Scientist: The target is a YwqK family antitoxin from a Marinimicrobia bacterium: MTQKNFNLKKLTKPILVLTTLAFILGLNRSEKKIIDIDDPGLVYQTGKLIYEGEMFTGVVTAYYEETSSTVRSRVIYSNGRRHGLSKTWYRNGELETIRRYEHGKKSGVHYGWWPNRERKFEYPFRNSRYHGLVREWHKNGQLFIRKNYNHGLESGHQESWMINSDLRYKYQAIDGKQYGYIGTKTCIRPQ

The starting nanobody, numbered sequentially, is: QVQLQESGGGLVQAGGSLRLSCAASGRTEVVRYTGWFRQAPGKEREFVAAVRLSNNETYNADSVKGRFTISRDNAKNTVSLQMNSLKPEDTAVYYCAAQRVFRDEGLIEVYWGQGTQVTVSS

Backbone model:
């Protein structure tokens, strides 16, 4: 049986070295804790992230593989809940998503991109509900969906287009009812 | 999906030893770490020790280094915690935990045992 006296995953990350140099140089500032998602001291319990017996405040980083230096995600926590930005990247390092949380709830506009850097989606949230203009784009950069939401419910004009820009639907949502052209939906059997 | 059964807790005098065991069943192939956490009254659960199941590397919290040893019996799907030189501050409910990591979602899923009380009297 082997017992290790330090976190092996931190030995392969330059952040630990930079933090140590800051203390040596007398730069007395708050150290942002950055933990690998594979750190066995992390535990998710009752909706809160705990590290070493305390609600975690800092950044959790995940890589594509256990031995990879290629970042998959970075998630900011405060007092055990997501709070701030959450980012994901494709394997080639291009940004895939930016999401924002406040006290564990989705907030602000969430962004996504296709691997070719074309915009994929923009989702406005307030308190984890859609609130505002929801947009999605086809891979060629043309709009796929343009929908308006108020506190999680469709409200106002709703439009969608095929990849060739032909109309898929165009209606208004008022008090839970749809008025206009709602298109034809294809039924796909669940797998 | 994963069920954990602890055994071995009890009352012991300071300086004494105890050995905890944790048997795992169910979909154990998805588990990356198995280990122990403890919770003293009024505190959050804290990490004690773990073993990575892919390579048997072990990890200990600083507070228990040199005193606690985690070991794994592959044939019985069990993980044990040998606790030596026990102190009153080691008094807690000890939980076996199995962790699964979802890298794409940035999520950790934890399966817990029911817990076993360890009490160290002075």
């Amino acid at each position: 049986m082997t017992q290790k006296n330090f976190n092996l995953k931190k030995l392969t990350k330059p952040i630990l070295v930079l933090t140590t140099l800051a203390f040596i140089l007398g730069l007395n500032r708050s150290e942002k804790k950055i933990i690998d998602i594979d750190d066995p001291g992390l535990v998710y319990q009752t909706g809160k992230l705990i590290y070493e017996g305390e609600m975690f405040t800092g950044v959790v980083t995940a890589y594509y593989e256990e031995t990879s230096s290629t970042v998959r995600s970075r998630v900011i926590y405060s007092n055990g809940r997501r709070h701030g930005l959450s980012k994901t990247w494709y394997r080639n390092g291009e940004l895939e998503t930016i999401r924002r949380y406040e006290h564990g709830k989705k907030s602000g506009v969430h962004y996504g991109w296709w691997p070719n850097r074309e915009r994929k989606f923009e989702y406005p949230f307030r308190n984890s509900r859609y609130h505002g203009l929801v947009r999605e784009w086809h891979k060629n950069g043309q709009l796929f969906i343009r929908k308006n939401y108020n506190h999680g419910l469709e409200s106002g004009h709703q439009e969608s287009w095929m990849i060739n820009s032909d109309l898929r639907y165009k209606y208004q949502a008022i008090d839970g009812k749809q008025y206009g052209y709602i298109g034809t939906k294809t039924c796909i059997r669940p797998q | 999906q994963v069920q954990l059964q602890e055994s071995g807790g009890g009352l012991v005098q300071a300086g004494g030893s105890l050995r905890l065991s944790c048997a795992a069943s169910g979909r154990t192939e998805v588990v990356r770490y198995t280990g122990w956490f403890r919770q003293a009254p009024g505190k959050e659960r804290e990490f004690v020790a773990a073993v990575r199941l892919s390579n048997n590397e072990t990890y200990n919290a600083d507070s228990v280094k040199g005193r606690f040893t985690i070991s794994r019996d592959n044939a019985k799907n069990t993980v044990s915690l040998q606790m030596n030189s026990l102190k009153p501050e080691d008094t807690a409910v000890y939980y076996c935990a199995a962790q699964r990591v979802f890298r794409d979602e940035g999520l950790i899923e934890v399966y817990w045992g029911q817990g076993t009380q360890v009490t160290v009297s002075s």

All structures and binding effects here are computed, not measured.

I'm considering Gln99Lys+Arg103Trp+Asp104Gly in CDR3. Gln99 hydrogen-bonds to the target's Pro40 and Leu42 backbone. Arg103 pairs with target Asp38 and contacts Tyr63 and Glu66, while Asp104 pairs with target Arg72. What happens to binding?

Colleague: Predicted binding increases greatly, making this the parent sequence. Lys99 bonds to the backbone of target Ile37, Asp39 and Leu42, Trp103 rests on Asp38, and Gly104 holds Arg72 through its backbone. Lysine's amine may suit that cluster of carbonyls, though the three substitutions share the credit.

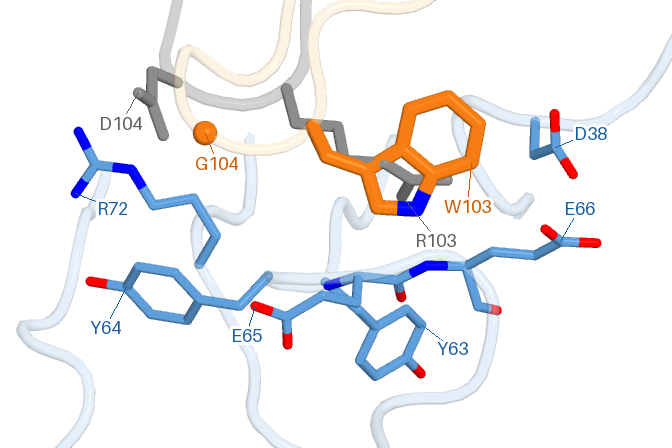
Arg103Trp+Asp104Gly near target Asp38, Glu66 and Arg72, with old side chains gray, new ones orange and target residues blue. The close-ups each come from a single predicted structure, whose polar contacts are dashed; a bond that most other predictions lack is treated as absent in the text.

Scientist: Lys99Tyr+Trp103Ile+Gly104Asp replaces those same residues, with their backbone bonds and Asp38 packing. How does it compare?

Colleague: It is predicted to bind far more weakly, with no reliable placement on the target. Tyrosine cannot reproduce lysine's three hydrogen bonds, which is one possible cause.

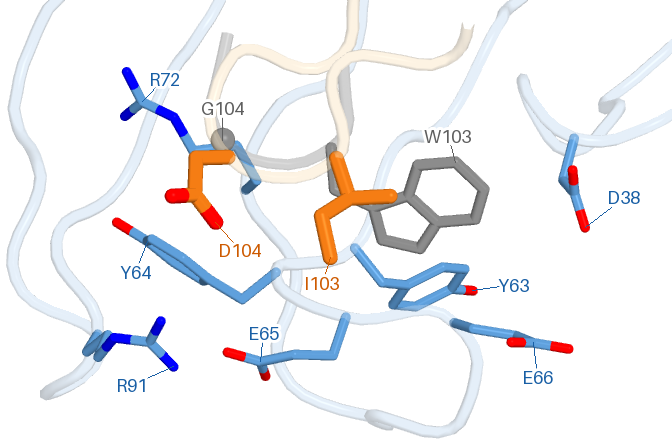
Trp103Ile+Gly104Asp overlaid on the parent's pose, near target Asp38, Glu66 and Arg72.

Scientist: CDR3's Val101 lies against target Ile37. Any penalty from Val101Pro?

Colleague: Yes, a large predicted penalty. Pro101 makes no lasting contact, and binder residues 103, 104 and 108 each lose one. Proline's rigid backbone probably distorts the loop.

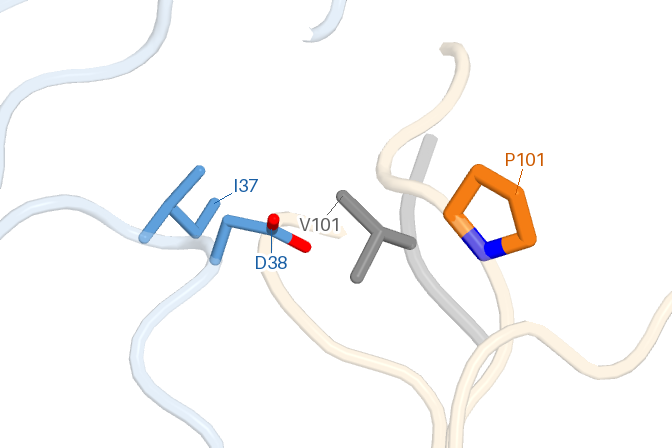
Val101Pro beside target Ile37 and Asp38.

Scientist: Does Ser54Leu+Lys99Arg+Leu107Val improve, impair or maintain binding? CDR2's Ser54 grazes target Glu66, Lys99 makes its three backbone bonds, and CDR3's Leu107 brushes target Ile37 and Arg82.

Colleague: It likely impairs binding severely, and no dependable pose emerges. Arginine keeps the charge, but its broad, flat tip may not fit where lysine's amine sits. The other substitutions could contribute.

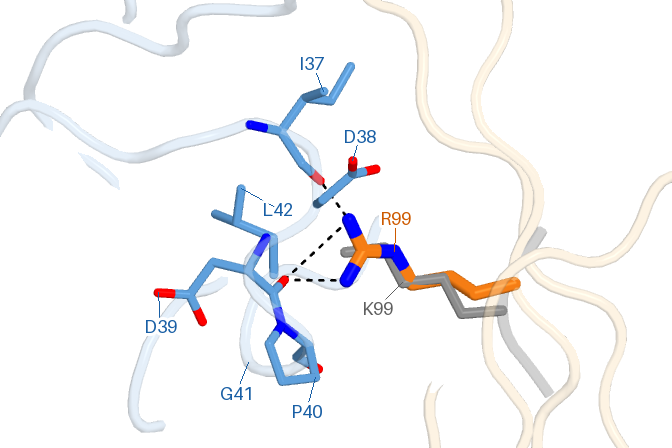
Lys99Arg beside the target stretch from Ile37 to Leu42.

Scientist: CDR1's Arg32 forms salt bridges with target Asp38 and Glu66. Which way does affinity move with Arg32Leu?

Colleague: Predicted affinity stays about level, so the parent stands. Leu32 hardly reaches either acid, while the binder's Arg52 and Ser54 engage Glu66. Those contacts may compensate, or the bridges may be worth little.

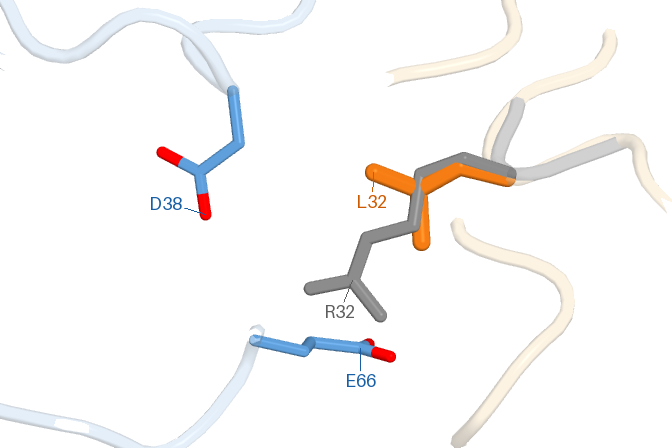
Arg32Leu near target Asp38 and Glu66.

Scientist: Would Tyr59Asp+Leu107Trp+Ile108Met help or hurt? CDR2's Tyr59 rests on target Pro40, Leu107 is peripheral, and CDR3's Ile108 covers target Ile37, Leu42, Val43 and Tyr44.

Colleague: Neither, by prediction. Met108 covers the same four residues, apparently a fair hydrophobic replacement. Asp59 only skims Pro40, and Trp107 only skims Ile37.

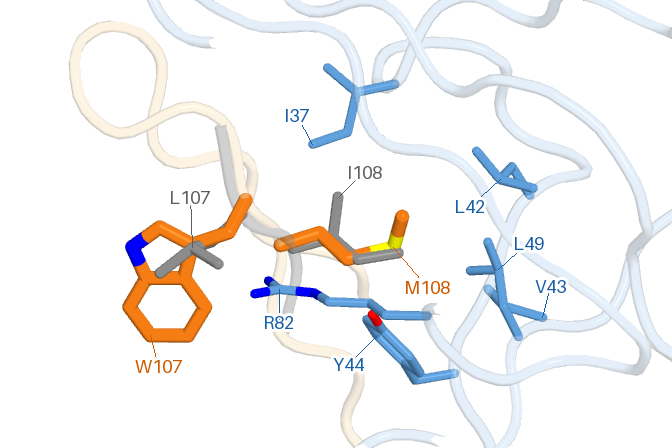
Ile108Met+Leu107Trp near target Ile37, Leu42, Val43 and Tyr44.

Scientist: CDR1's Tyr33 hydrogen-bonds to target Asp38 and packs against it and Pro40. Tyr59 also touches Pro40, and Gly104 bonds to Arg72. What happens with Tyr33Pro+Tyr59Asp+Gly104Tyr?

Colleague: Predicted binding drops sharply, with no convincing arrangement of the complex. Asp59 was tolerated before, so suspicion falls on losing Tyr33's ring and hydroxyl, adding bulk at 104, or both.

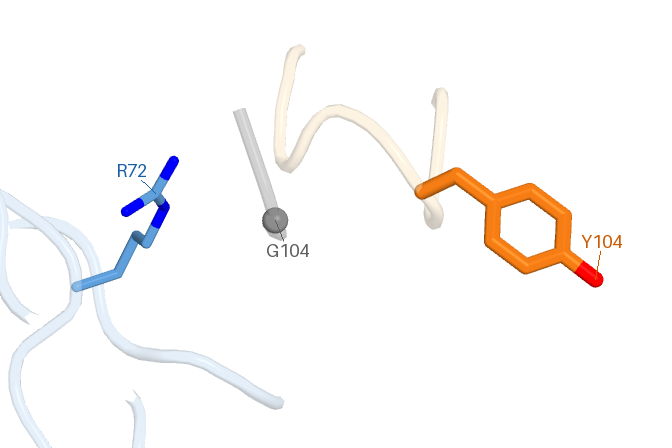
Gly104Tyr overlaid on the parent's pose, near target Arg72.

Scientist: Ile108 sits on the target's Ile37, Leu42, Val43 and Tyr44. How does Ile108Phe compare with the parent?

Colleague: It is predicted to bind more tightly and becomes the parent sequence. Phe108 keeps all four partners and also reaches target Leu49. The larger ring probably covers this hydrophobic patch more completely.

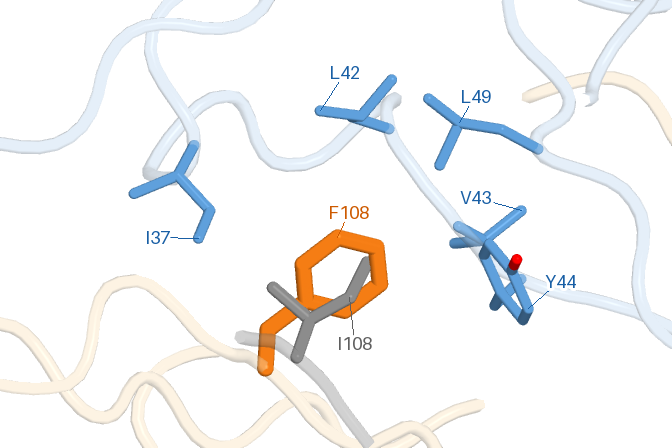
Ile108Phe among target Ile37, Leu42, Val43, Tyr44 and Leu49.

Scientist: Any penalty from Tyr59Phe, where the tyrosine leans on target Pro40?

Colleague: None is predicted, and no bonus either, so Tyr59 stays. Phenylalanine makes the same contact, suggesting the hydroxyl adds little.

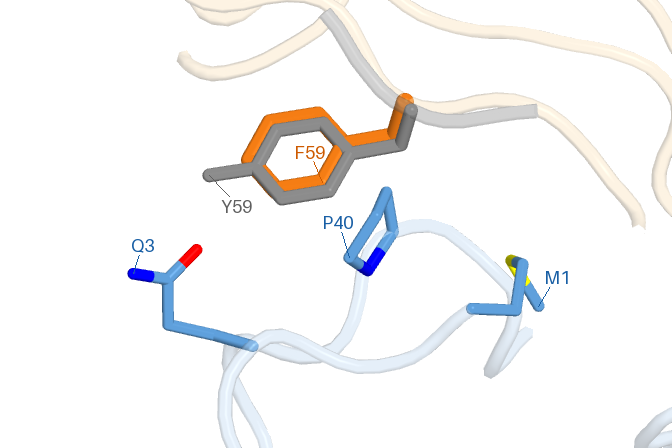
Tyr59Phe with target Met1, Gln3 and Pro40.

Scientist: What is your estimate for Tyr33Gly, at the residue gripping target Asp38 and Pro40?

Colleague: It likely impairs binding greatly. Gly33 has no stable contact, the binder's Arg32 loses its bridge to Asp38, and framework Phe37 and Glu44 each lose a contact. New packing elsewhere doesn't compensate, so tyrosine appears to anchor this region.

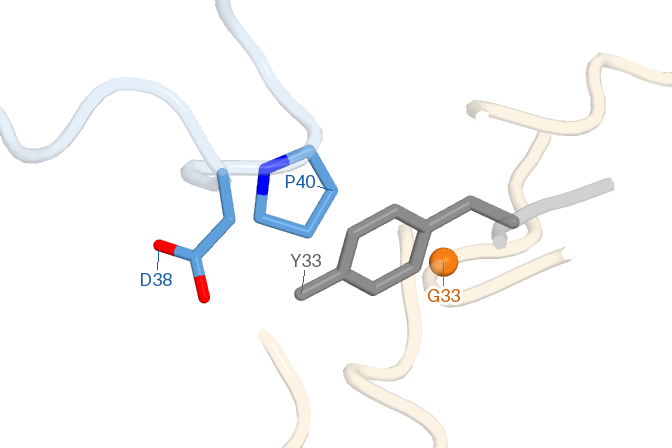
Tyr33Gly near target Asp38 and Pro40.

Scientist: In the current parent, Trp103 lies on target Glu65 and Glu66, Gly104 bonds to Arg72, and CDR3's Glu109 has no regular partner. Which way does affinity go with Trp103Tyr+Gly104Arg+Glu109Thr?

Colleague: Steeply downward, in the prediction. Yet Tyr103 keeps that packing and adds a hydrogen bond to Asp38, Arg104 keeps the backbone bond, and Thr109 stays unengaged. The contacts don't explain the loss.

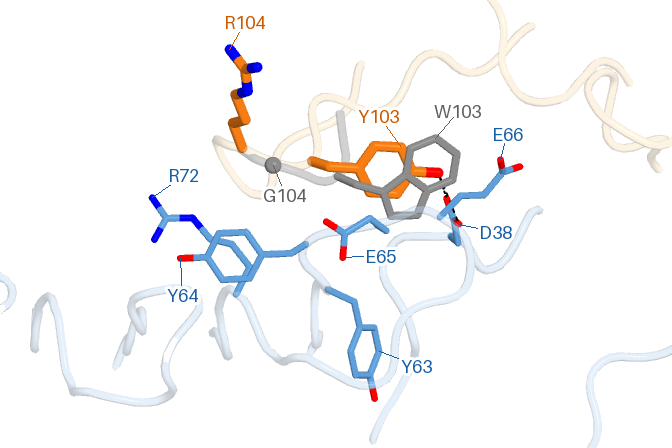
Trp103Tyr+Gly104Arg near target Asp38, Glu65, Glu66 and Arg72.

Scientist: Would Asn56Asp+Gly104Arg+Leu107Ser help or hurt? CDR2's Asn56 is off the interface, Gly104 holds target Arg72, and Leu107 grazes Ile37.

Colleague: It is expected to hurt. Contacts at 56 and 107 are unchanged, and Arg104 retains the backbone bond but lies near target Arg91. Charge repulsion is plausible, though acidic and aromatic residues at 104 also appear in weaker variants, so glycine's small size or flexibility may matter more.

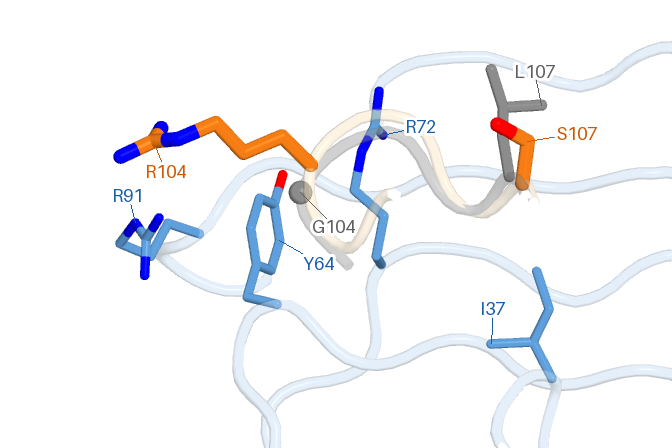
Gly104Arg+Leu107Ser near target Ile37, Arg72 and Arg91.

Scientist: Phe108 covers the target patch of Ile37, Leu42, Val43, Tyr44 and Leu49. What happens with Phe108Asp?

Colleague: Predicted binding falls drastically, and the nanobody finds no credible position. Aspartate probably both removes the packing and puts a charge against an oily surface.

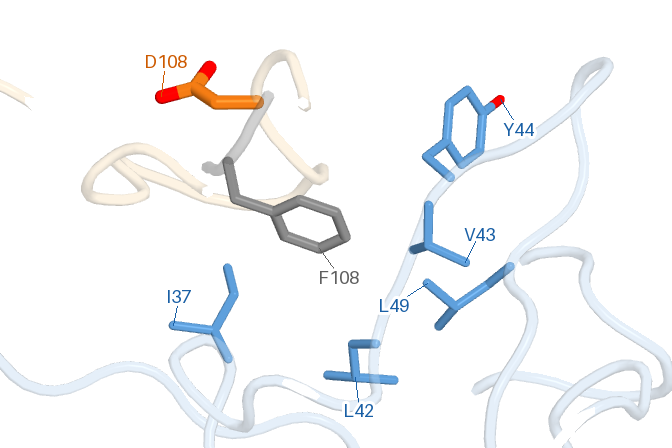
Phe108Asp among target Ile37, Leu42, Val43, Tyr44 and Leu49.

Scientist: How does Glu105Tyr+Gly106Lys+Val110His in CDR3 compare? Glu105 brushes target Arg72, Gly106 lies lightly against Ile37, Ala62, Arg72 and Ser73, and Val110 packs against Val43.

Colleague: It is modelled to bind much more weakly. Tyr105 makes no lasting contact, Lys106 only grazes Ile37, and His110 still meets Val43. The binder's Lys99 loses its Leu42 bond and Trp103 loses Glu65, so perhaps a side chain at 106 displaces the loop.

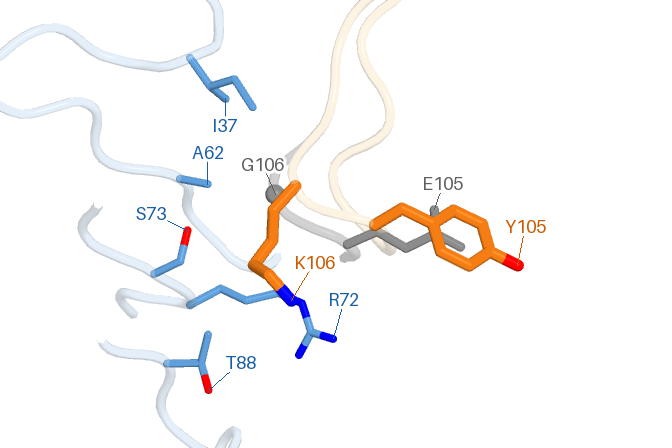
Gly106Lys+Glu105Tyr near target Ile37, Ala62, Arg72 and Ser73.

Scientist: Any penalty from Leu53Trp+Phe102Asn+Glu105Arg? CDR2's Leu53 and CDR3's Phe102 have no consistent partners, and Glu105 is at the edge of target Arg72.

Colleague: No predicted penalty or bonus. Trp53 stays unengaged, Asn102 skims target Ile37, and Arg105 skims Arg72. Even a charge reversal passes, presumably because these positions are peripheral.

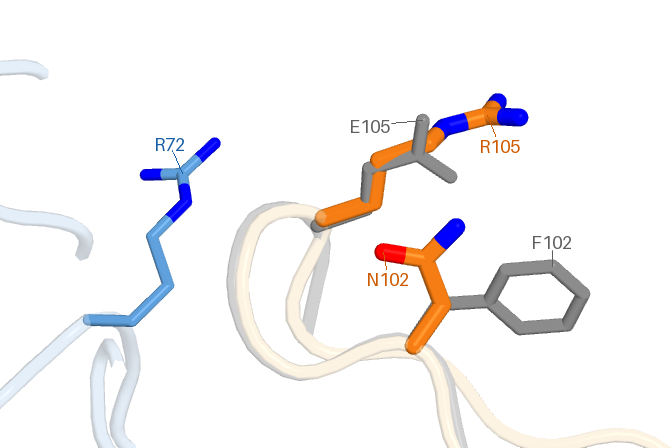
Glu105Arg+Phe102Asn with target Arg72.

Scientist: What is your estimate for Arg32Lys+Arg52Lys+Leu107Ile? Arg32 bridges to target Asp38 and Glu66, CDR2's Arg52 only brushes them, and Leu107 grazes Ile37.

Colleague: It likely maintains binding. Lys32 keeps both bridges, Lys52 adds one to Glu66, and Ile107 remains marginal. As with Arg32Leu, charge pairing here seems to count for little.

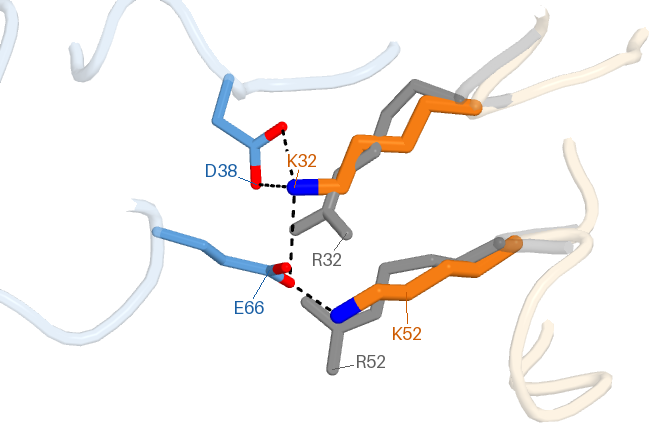
Arg32Lys+Arg52Lys near target Asp38 and Glu66.

Scientist: Which way does affinity move with Leu107Met, at that light contact with target Ile37?

Colleague: Essentially nowhere, by prediction. Methionine touches Ile37 just as lightly, so there is probably little to gain or lose.

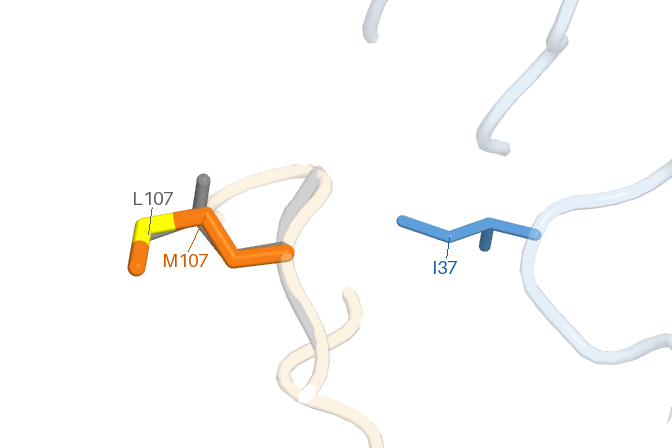
Leu107Met near target Ile37.

Scientist: Which design is best overall?

Colleague: The one carrying Gln99Lys+Arg103Trp+Asp104Gly+Ile108Phe. It has a confidently modelled interface and far better predicted binding than the start: QVQLQESGGGLVQAGGSLRLSCAASGRTEVVRYTGWFRQAPGKEREFVAAVRLSNNETYNADSVKGRFTISRDNAKNTVSLQMNSLKPEDTAVYYCAAKRVFWGEGLFEVYWGQGTQVTVSS

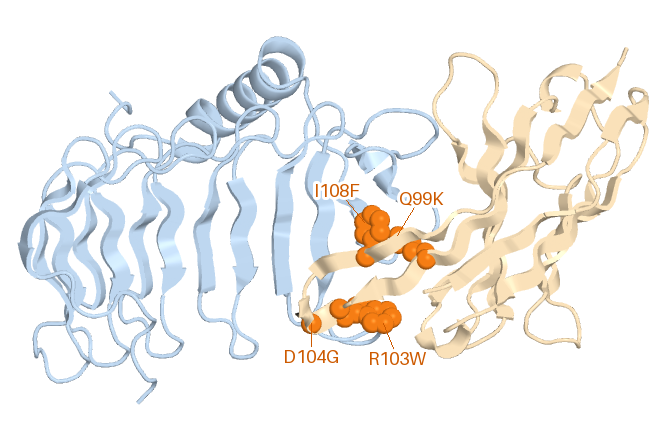
The final complex, with the target pale blue, the binder pale orange and side chains that differ from the start as orange spheres.

Scientist: What does this target want from a binder?

Colleague: The predictions favor a large hydrophobic residue at binder position 108, with phenylalanine the best tried, covering the target patch from Ile37 to Leu49. They favor Tyr33 against target Asp38 and Pro40, and Val101 over proline. They also favor Lys99 facing the target's backbone, Trp103 by Glu65 and Glu66, and glycines at 104 and 106, although that evidence comes from combined substitutions. The binder's Phe37, Phe47, Val110 and Trp112 supply further packing along target Pro40 to Val43.

Binder positions 32, 59 and 107 look permissive, and additional salt bridges to the target's acids bring no evident gain. The predictions argue against aspartate at 108, stripping away Tyr33's side chain, and stiffening or crowding the CDR3 loop.